# Minibinder variants against an Actinomycetes sigma-70 factor

The target is the DNA-directed RNA polymerase sigma-70 factor from Actinomycetes.

Target sequence: MTDAERFTSIYDAHHRQVYGYAVTRAGREHADDVVADTFLVAWRRVREIPATPLPWLLGVARNVARERFRDEVRQGAIAAELRTWIREAEDDVAEHVTDRAAVLHALSGLSEDDRELLTLTAWHGLSARDAARVVGCSTATFFVRLHRARKRLQEAMTATPRTDRRARTALTEEYS

Starting binder: SVSSNEKMTRHMFLWLQLQDAMDKVEGDPEARREAEEIRREIRRRIREARTREELDELAREFNRRFEPYLRR

All structures and binding outcomes here are computational predictions, and none has been measured.

## The rim near target G125 and the patch around target R100

The first mutant changes R to D at position 47, in binder helix 2. The model suggests that this leaves affinity lower than that of the starting design, which stays as the incumbent. Binder R47 only grazes target G125, yet with D47 the binder cannot be placed reliably on the target. The edit reverses a charge and introduces a residue less suited to a helix. Either could matter, but the faint original contact does not explain the result.

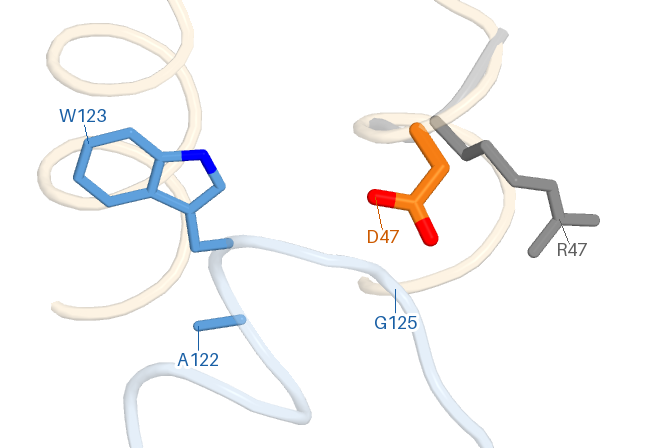
R to D at position 47, laid onto the earlier pose, with the old side chain in gray, the new one in orange and target A122, W123 and G125 in blue. In every panel, a dashed line is a polar contact in that particular model; some don't hold up in repeat predictions, and the text doesn't count them.

For T to P at position 9, in helix 1, the takeaway is that predicted binding deteriorates sharply. Binder T9 rests against target R100, V103 and L104, while the P9 mutant has no dependable docked structure. Proline lacks the backbone NH that helical hydrogen bonding uses, so it may disturb helix 1 in this particular sequence. The incumbent keeps T9.

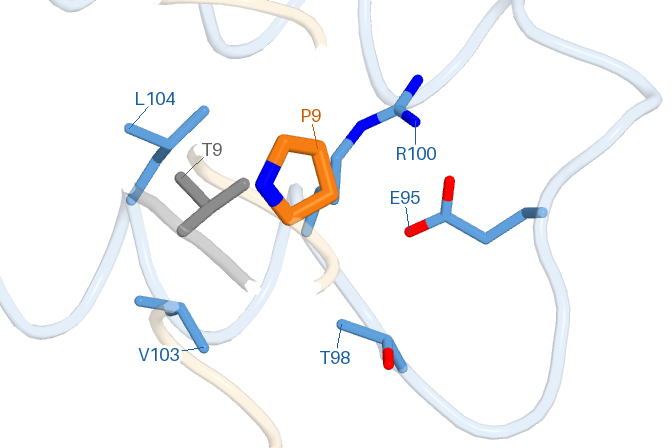
T to P at position 9, overlaid on the earlier pose beside target R100, V103 and L104.

Changing R to H at position 52, in helix 3, is a large predicted regression from the incumbent. Binder R52 forms a salt bridge with target D92, although it also lies near the like charge of target R100. With H52, the model settles on no clear binding arrangement. Histidine is shorter and mostly uncharged at neutral pH, so it probably cannot replace the bridge. The edit is dropped.

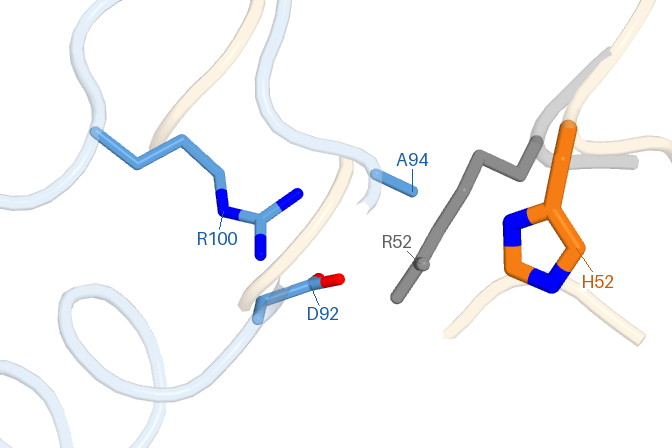
R to H at position 52, superimposed on the earlier pose with target D92, A94 and R100.

If the edit is instead R to E at position 52, the incumbent is expected to remain the better binder by far. Glutamate could in principle pair with target R100, but it gives up the salt bridge to target D92 and brings a negative charge toward that aspartate. Again the placement of the binder is uncertain. Both substitutions suggest that, in the starting design, the attraction to D92 is worth more than relief from the repulsion by R100.

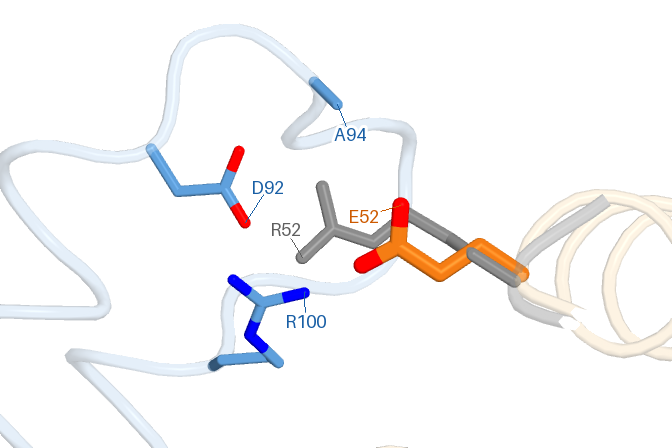
R to E at position 52, laid onto the earlier pose near target D92, A94 and R100.

## Around target H96, V97 and T98

The model suggests that N to Y at position 63, in helix 3, leaves affinity far lower than before. Binder N63 has no persistent contact with the target, and the Y63 mutant yields no trustworthy complex, so the contacts offer no explanation. An effect on the binder's own fold is possible. The starting design remains the incumbent.

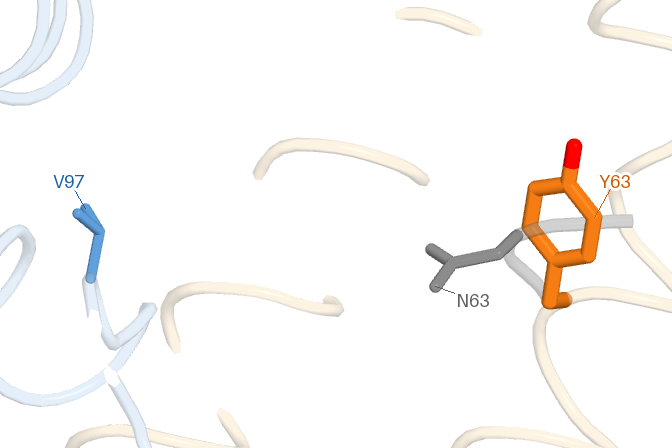
N to Y at position 63, shown with target V97.

The takeaway for R to Y at position 10, in helix 1, is that predicted binding improves. Where binder R10 merely brushes target H96, Y10 packs against target T98 and R100. Helix 3 gains as well, with binder D56 and A59 now resting on target V97. The aromatic ring plausibly gives this stretch of the target a firmer surface than a flexible arginine does, and the edit also removes a positive charge from the neighborhood of R100. This mutant becomes the incumbent.

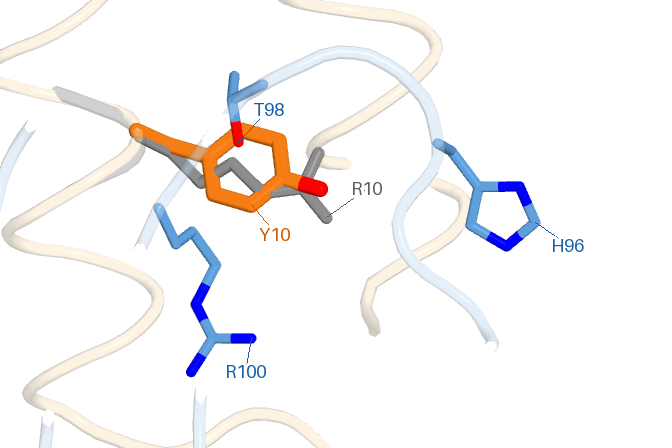
R to Y at position 10, with target H96, T98 and R100.

The next mutant pairs R to D at position 39, in helix 2, with R to Y at position 60, in helix 3, and is a predicted regression from the incumbent. Binder R39 lies against target R150 despite their like charges, and binder R60 lies against target V97. Neither replacement keeps a stable contact, so the charge reversal at 39 buys no salt bridge.

Contacts also shift along helix 1. Binder M12, W15 and L16 pick up target T119, L146 and R150, respectively, while binder S4 and N5 lose target W123 and binder M8 loses target W85. The lost packing may outweigh the gains, but the cost cannot be assigned to either edit alone. Neither is carried forward.

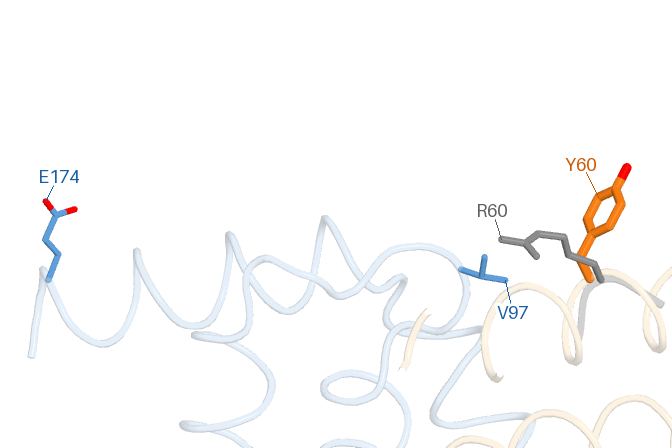
R to Y at position 60, with target V97 and E174.

## Helix 1 against target W123 and the hydrophobic surface

If S to F at position 4 goes ahead, the incumbent is predicted to remain the better binder. Binder S4 touches target W123, and the larger F4 keeps that contact while reaching target G20 and T24. Elsewhere, binder M12 gains target T119 and binder D56 hydrogen-bonds to target H96, but binder N5 loses target W123 and binder M8 loses target A122. One reading is that, in this sequence, the ring fits only at the expense of its neighbors. The incumbent keeps S4.

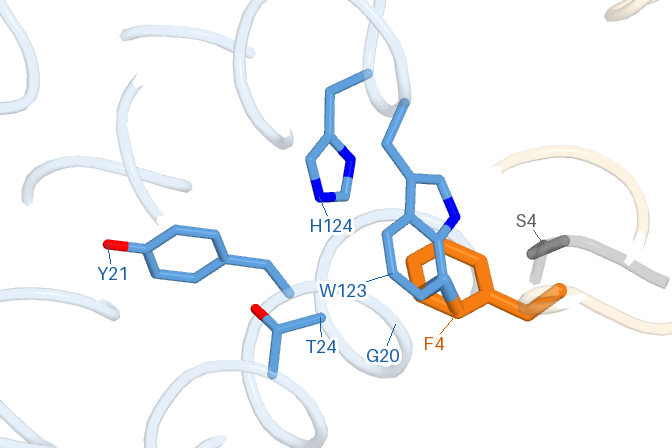
S to F at position 4, with target G20, T24 and W123.

The model suggests that T to P at position 9, now made with Y10 present, leaves affinity far higher than before. Binder P9 sits against the same target residues as T9: R100, V103 and L104. The differences lie around it. Binder H11 gains target W123, binder M12 gains target T119 and binder W15 gains target L146. Binder E6 is no longer close to the like charge of target D92, though it also loses its packing on target R100, and binder S4 loosens from W123.

The same edit fares very poorly in the starting design, and the two backgrounds differ only at position 10. Perhaps, with Y10 supporting this part of the interface, proline adjusts the helix in a way that seats it better. The mutant with P9 and Y10 becomes the incumbent.

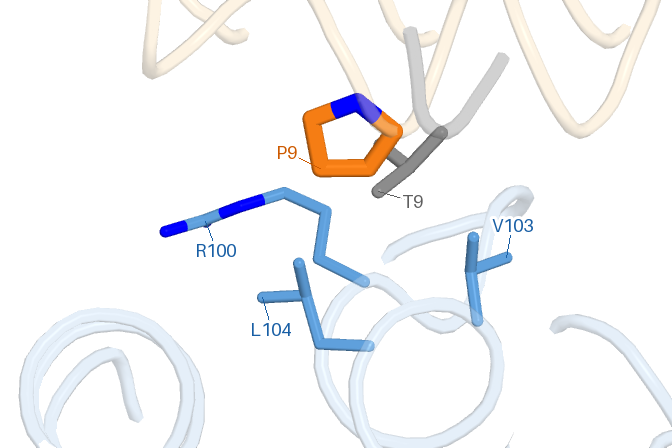
T to P at position 9, with target R100, V103 and L104.

For S to F at position 4 together with F to L at position 13, the takeaway is that modelled binding improves. Binder S4 now only skims target W123, whereas F4 nestles among target R16, Q17, G20, W123 and H124. Binder F13 contacts target T98 and V103, and L13 keeps V103 while exchanging T98 for D99. Binder D20 gains a salt bridge to target R150, and binder R39 gains a hydrogen bond to the backbone of target A122. In return, binder P9, Y10 and R60 let go of target V103, T98 and V97, respectively.

The F4 ring has a different set of neighbors than in the earlier F4 mutant, which could reflect P9, L13 or both. Neither edit can take the credit alone, and both pass into the new incumbent.

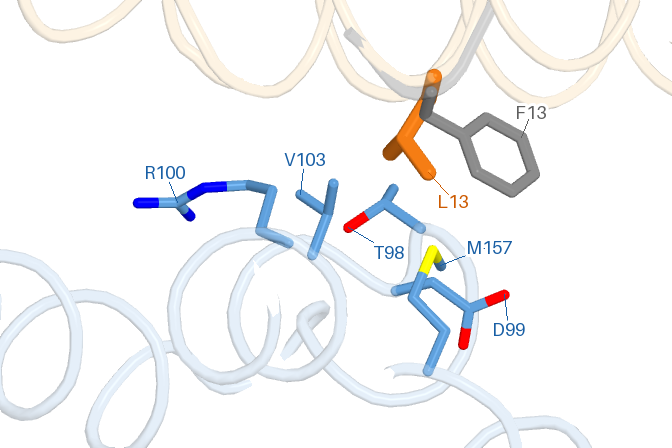
F to L at position 13, with target T98, D99 and V103.

Changing M to L at position 12 brings essentially no predicted change from the incumbent. Binder M12 reaches across target V103, L107, L118, T119, A122 and L153. The shorter, branched L12 retains V103, L107 and L153, which suggests that hydrophobic packing on these residues supplies much of what the position needs. The incumbent keeps M12.

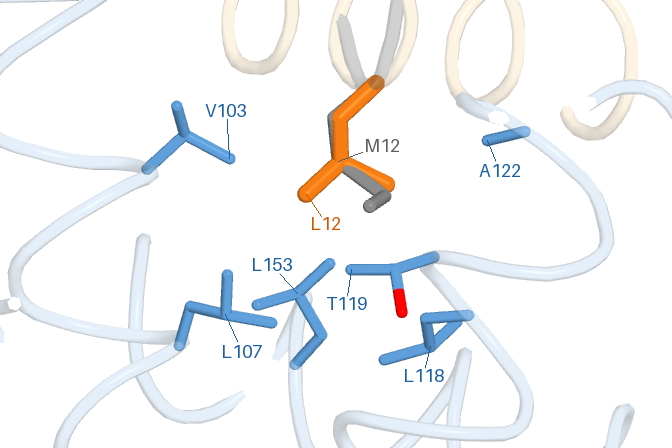
M to L at position 12, among target V103, L107, L118, T119, A122 and L153.

## The flanks near target W123, D92 and V97

If F to S at position 4 and R to E at position 52 are made together, the incumbent is expected to stay the better binder. Serine gives up the ring's packing on target R16, Q17, G20 and H124 and keeps only a glancing contact with target W123. Binder E52 forms a salt bridge with target R100 in place of the one from R52 to target D92. Glutamate can therefore find a partner in this background, but the new bridge apparently does not cover the combined losses. The share of each edit is unresolved, and neither is kept.

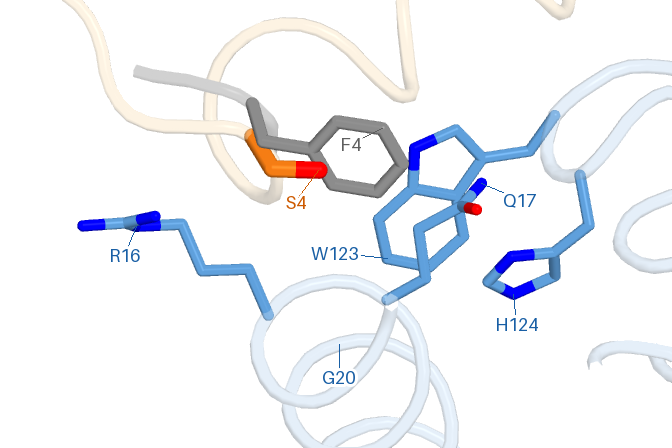
F to S at position 4, with target R16, Q17, G20, W123 and H124.

The model suggests that N to V at position 63 leaves affinity far lower than before. Binder N63 still makes no lasting contact with the target, and the V63 mutant cannot be docked with confidence. Valine and tyrosine differ greatly in shape, but both are more hydrophobic than asparagine, so a small polar residue may matter to the binder here. The contacts do not show why. The incumbent keeps N63.

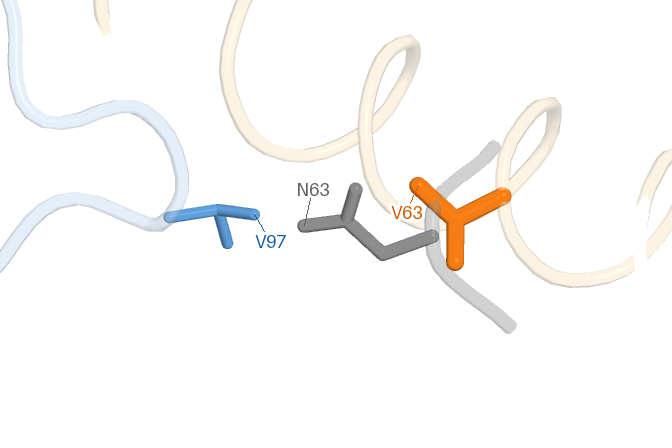
N to V at position 63, shown with target V97.

## From target V103 to target A122

The takeaway for L to D at position 13 is that computed binding deteriorates severely. Binder L13 lies against target D99 and V103, while D13 touches only target T98. The start of helix 1 also rearranges: binder F4 leaves target Q17, G20 and H124 and meets target W85, binder N5 hydrogen-bonds to target E88, and binder K7 meets target W123. A carboxylate is probably a poor neighbor for both the acidic D99 and the nonpolar V103, and may push the helix out of place. The edit is dropped.

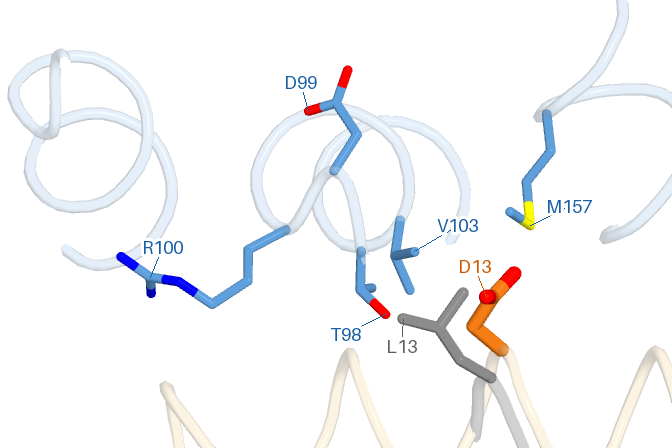
L to D at position 13, with target T98, D99 and V103.

Changing M to H at position 12 is a large predicted regression from the incumbent. Binder M12 occupies the largely hydrophobic surface that includes target V103, L107, L118 and L153, and with H12 no convincing binding mode emerges. Since leucine is tolerated here, the likely problem is histidine's rigid, polar ring, which is costly to bury without hydrogen-bond partners. M12 stays.

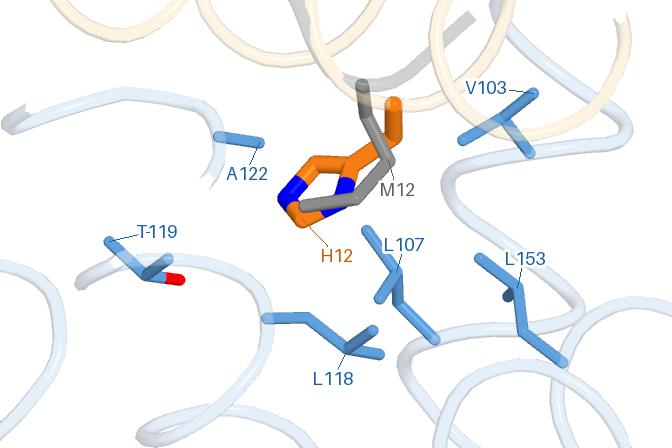
M to H at position 12, among target V103, L107, L118 and L153.

If R to Y at position 39 goes ahead, the incumbent is predicted to be roughly matched as a binder. Binder R39 hydrogen-bonds to the backbone of target A122, which Y39 scarcely reaches. Binder R43 also loses its hydrogen bond to the backbone of target H124. On the other hand, the backbone of binder F4 gains a hydrogen bond to target W123, and binder L16 gains packing on target M157. These changes may offset one another, and the incumbent keeps R39.

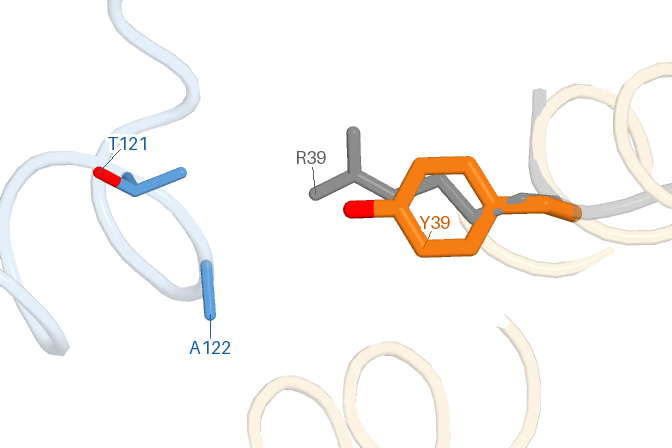
R to Y at position 39, with target T121 and A122.

## The interface as a whole

The best design overall carries S to F at position 4, T to P at position 9, R to Y at position 10 and F to L at position 13. It is predicted to bind far better than the starting design, and its interface is modelled with confidence.

Final binder: SVSFNEKMPYHMLLWLQLQDAMDKVEGDPEARREAEEIRREIRRRIREARTREELDELAREFNRRFEPYLRR

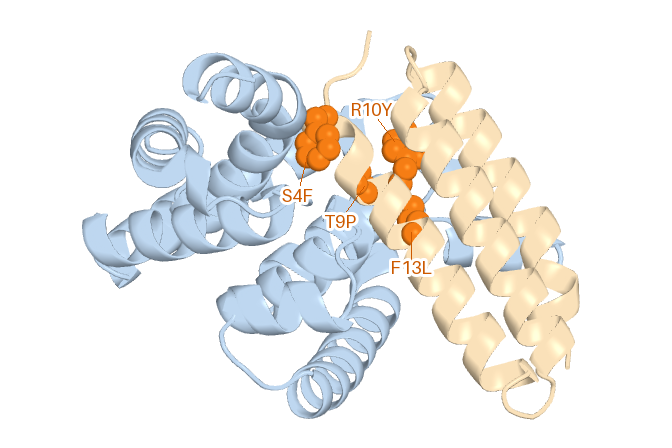
The whole final complex, with the target in pale blue, the binder in pale orange and the side chains that differ from the start as orange spheres.

The predictions favor a binder whose helix 1 presents a mostly hydrophobic face. At its center, position 12 suits methionine or leucine against target V103, L107 and L153, and position 13 suits a nonpolar residue beside target V103. Binder M8, against target W85, L107 and W123, and binder W15, against target L118, T121, A122, L146 and R150, extend this face, though neither is varied here. Tyrosine at position 10 is favored against target R100. Other preferences depend on context: proline at 9 is favored only with Y10 present, and phenylalanine at 4, between target G20 and W123, is part of an improvement only alongside P9 and L13.

Polar contacts border this face in the favored design. Binder D20 and D23 pair with target R150, and D23 also with target K151. Binder R39 and R43 hydrogen-bond to the target backbone around A122, although tyrosine serves about as well at 39. Arginine is preferred at 52, where it bridges to target D92.

The predictions disfavor histidine at 12, aspartate at 13 or 47, histidine or glutamate at 52, and the pairing of aspartate at 39 with tyrosine at 60. They also strongly disfavor replacing binder N63 with tyrosine or valine, even though it has no steady partner on the target.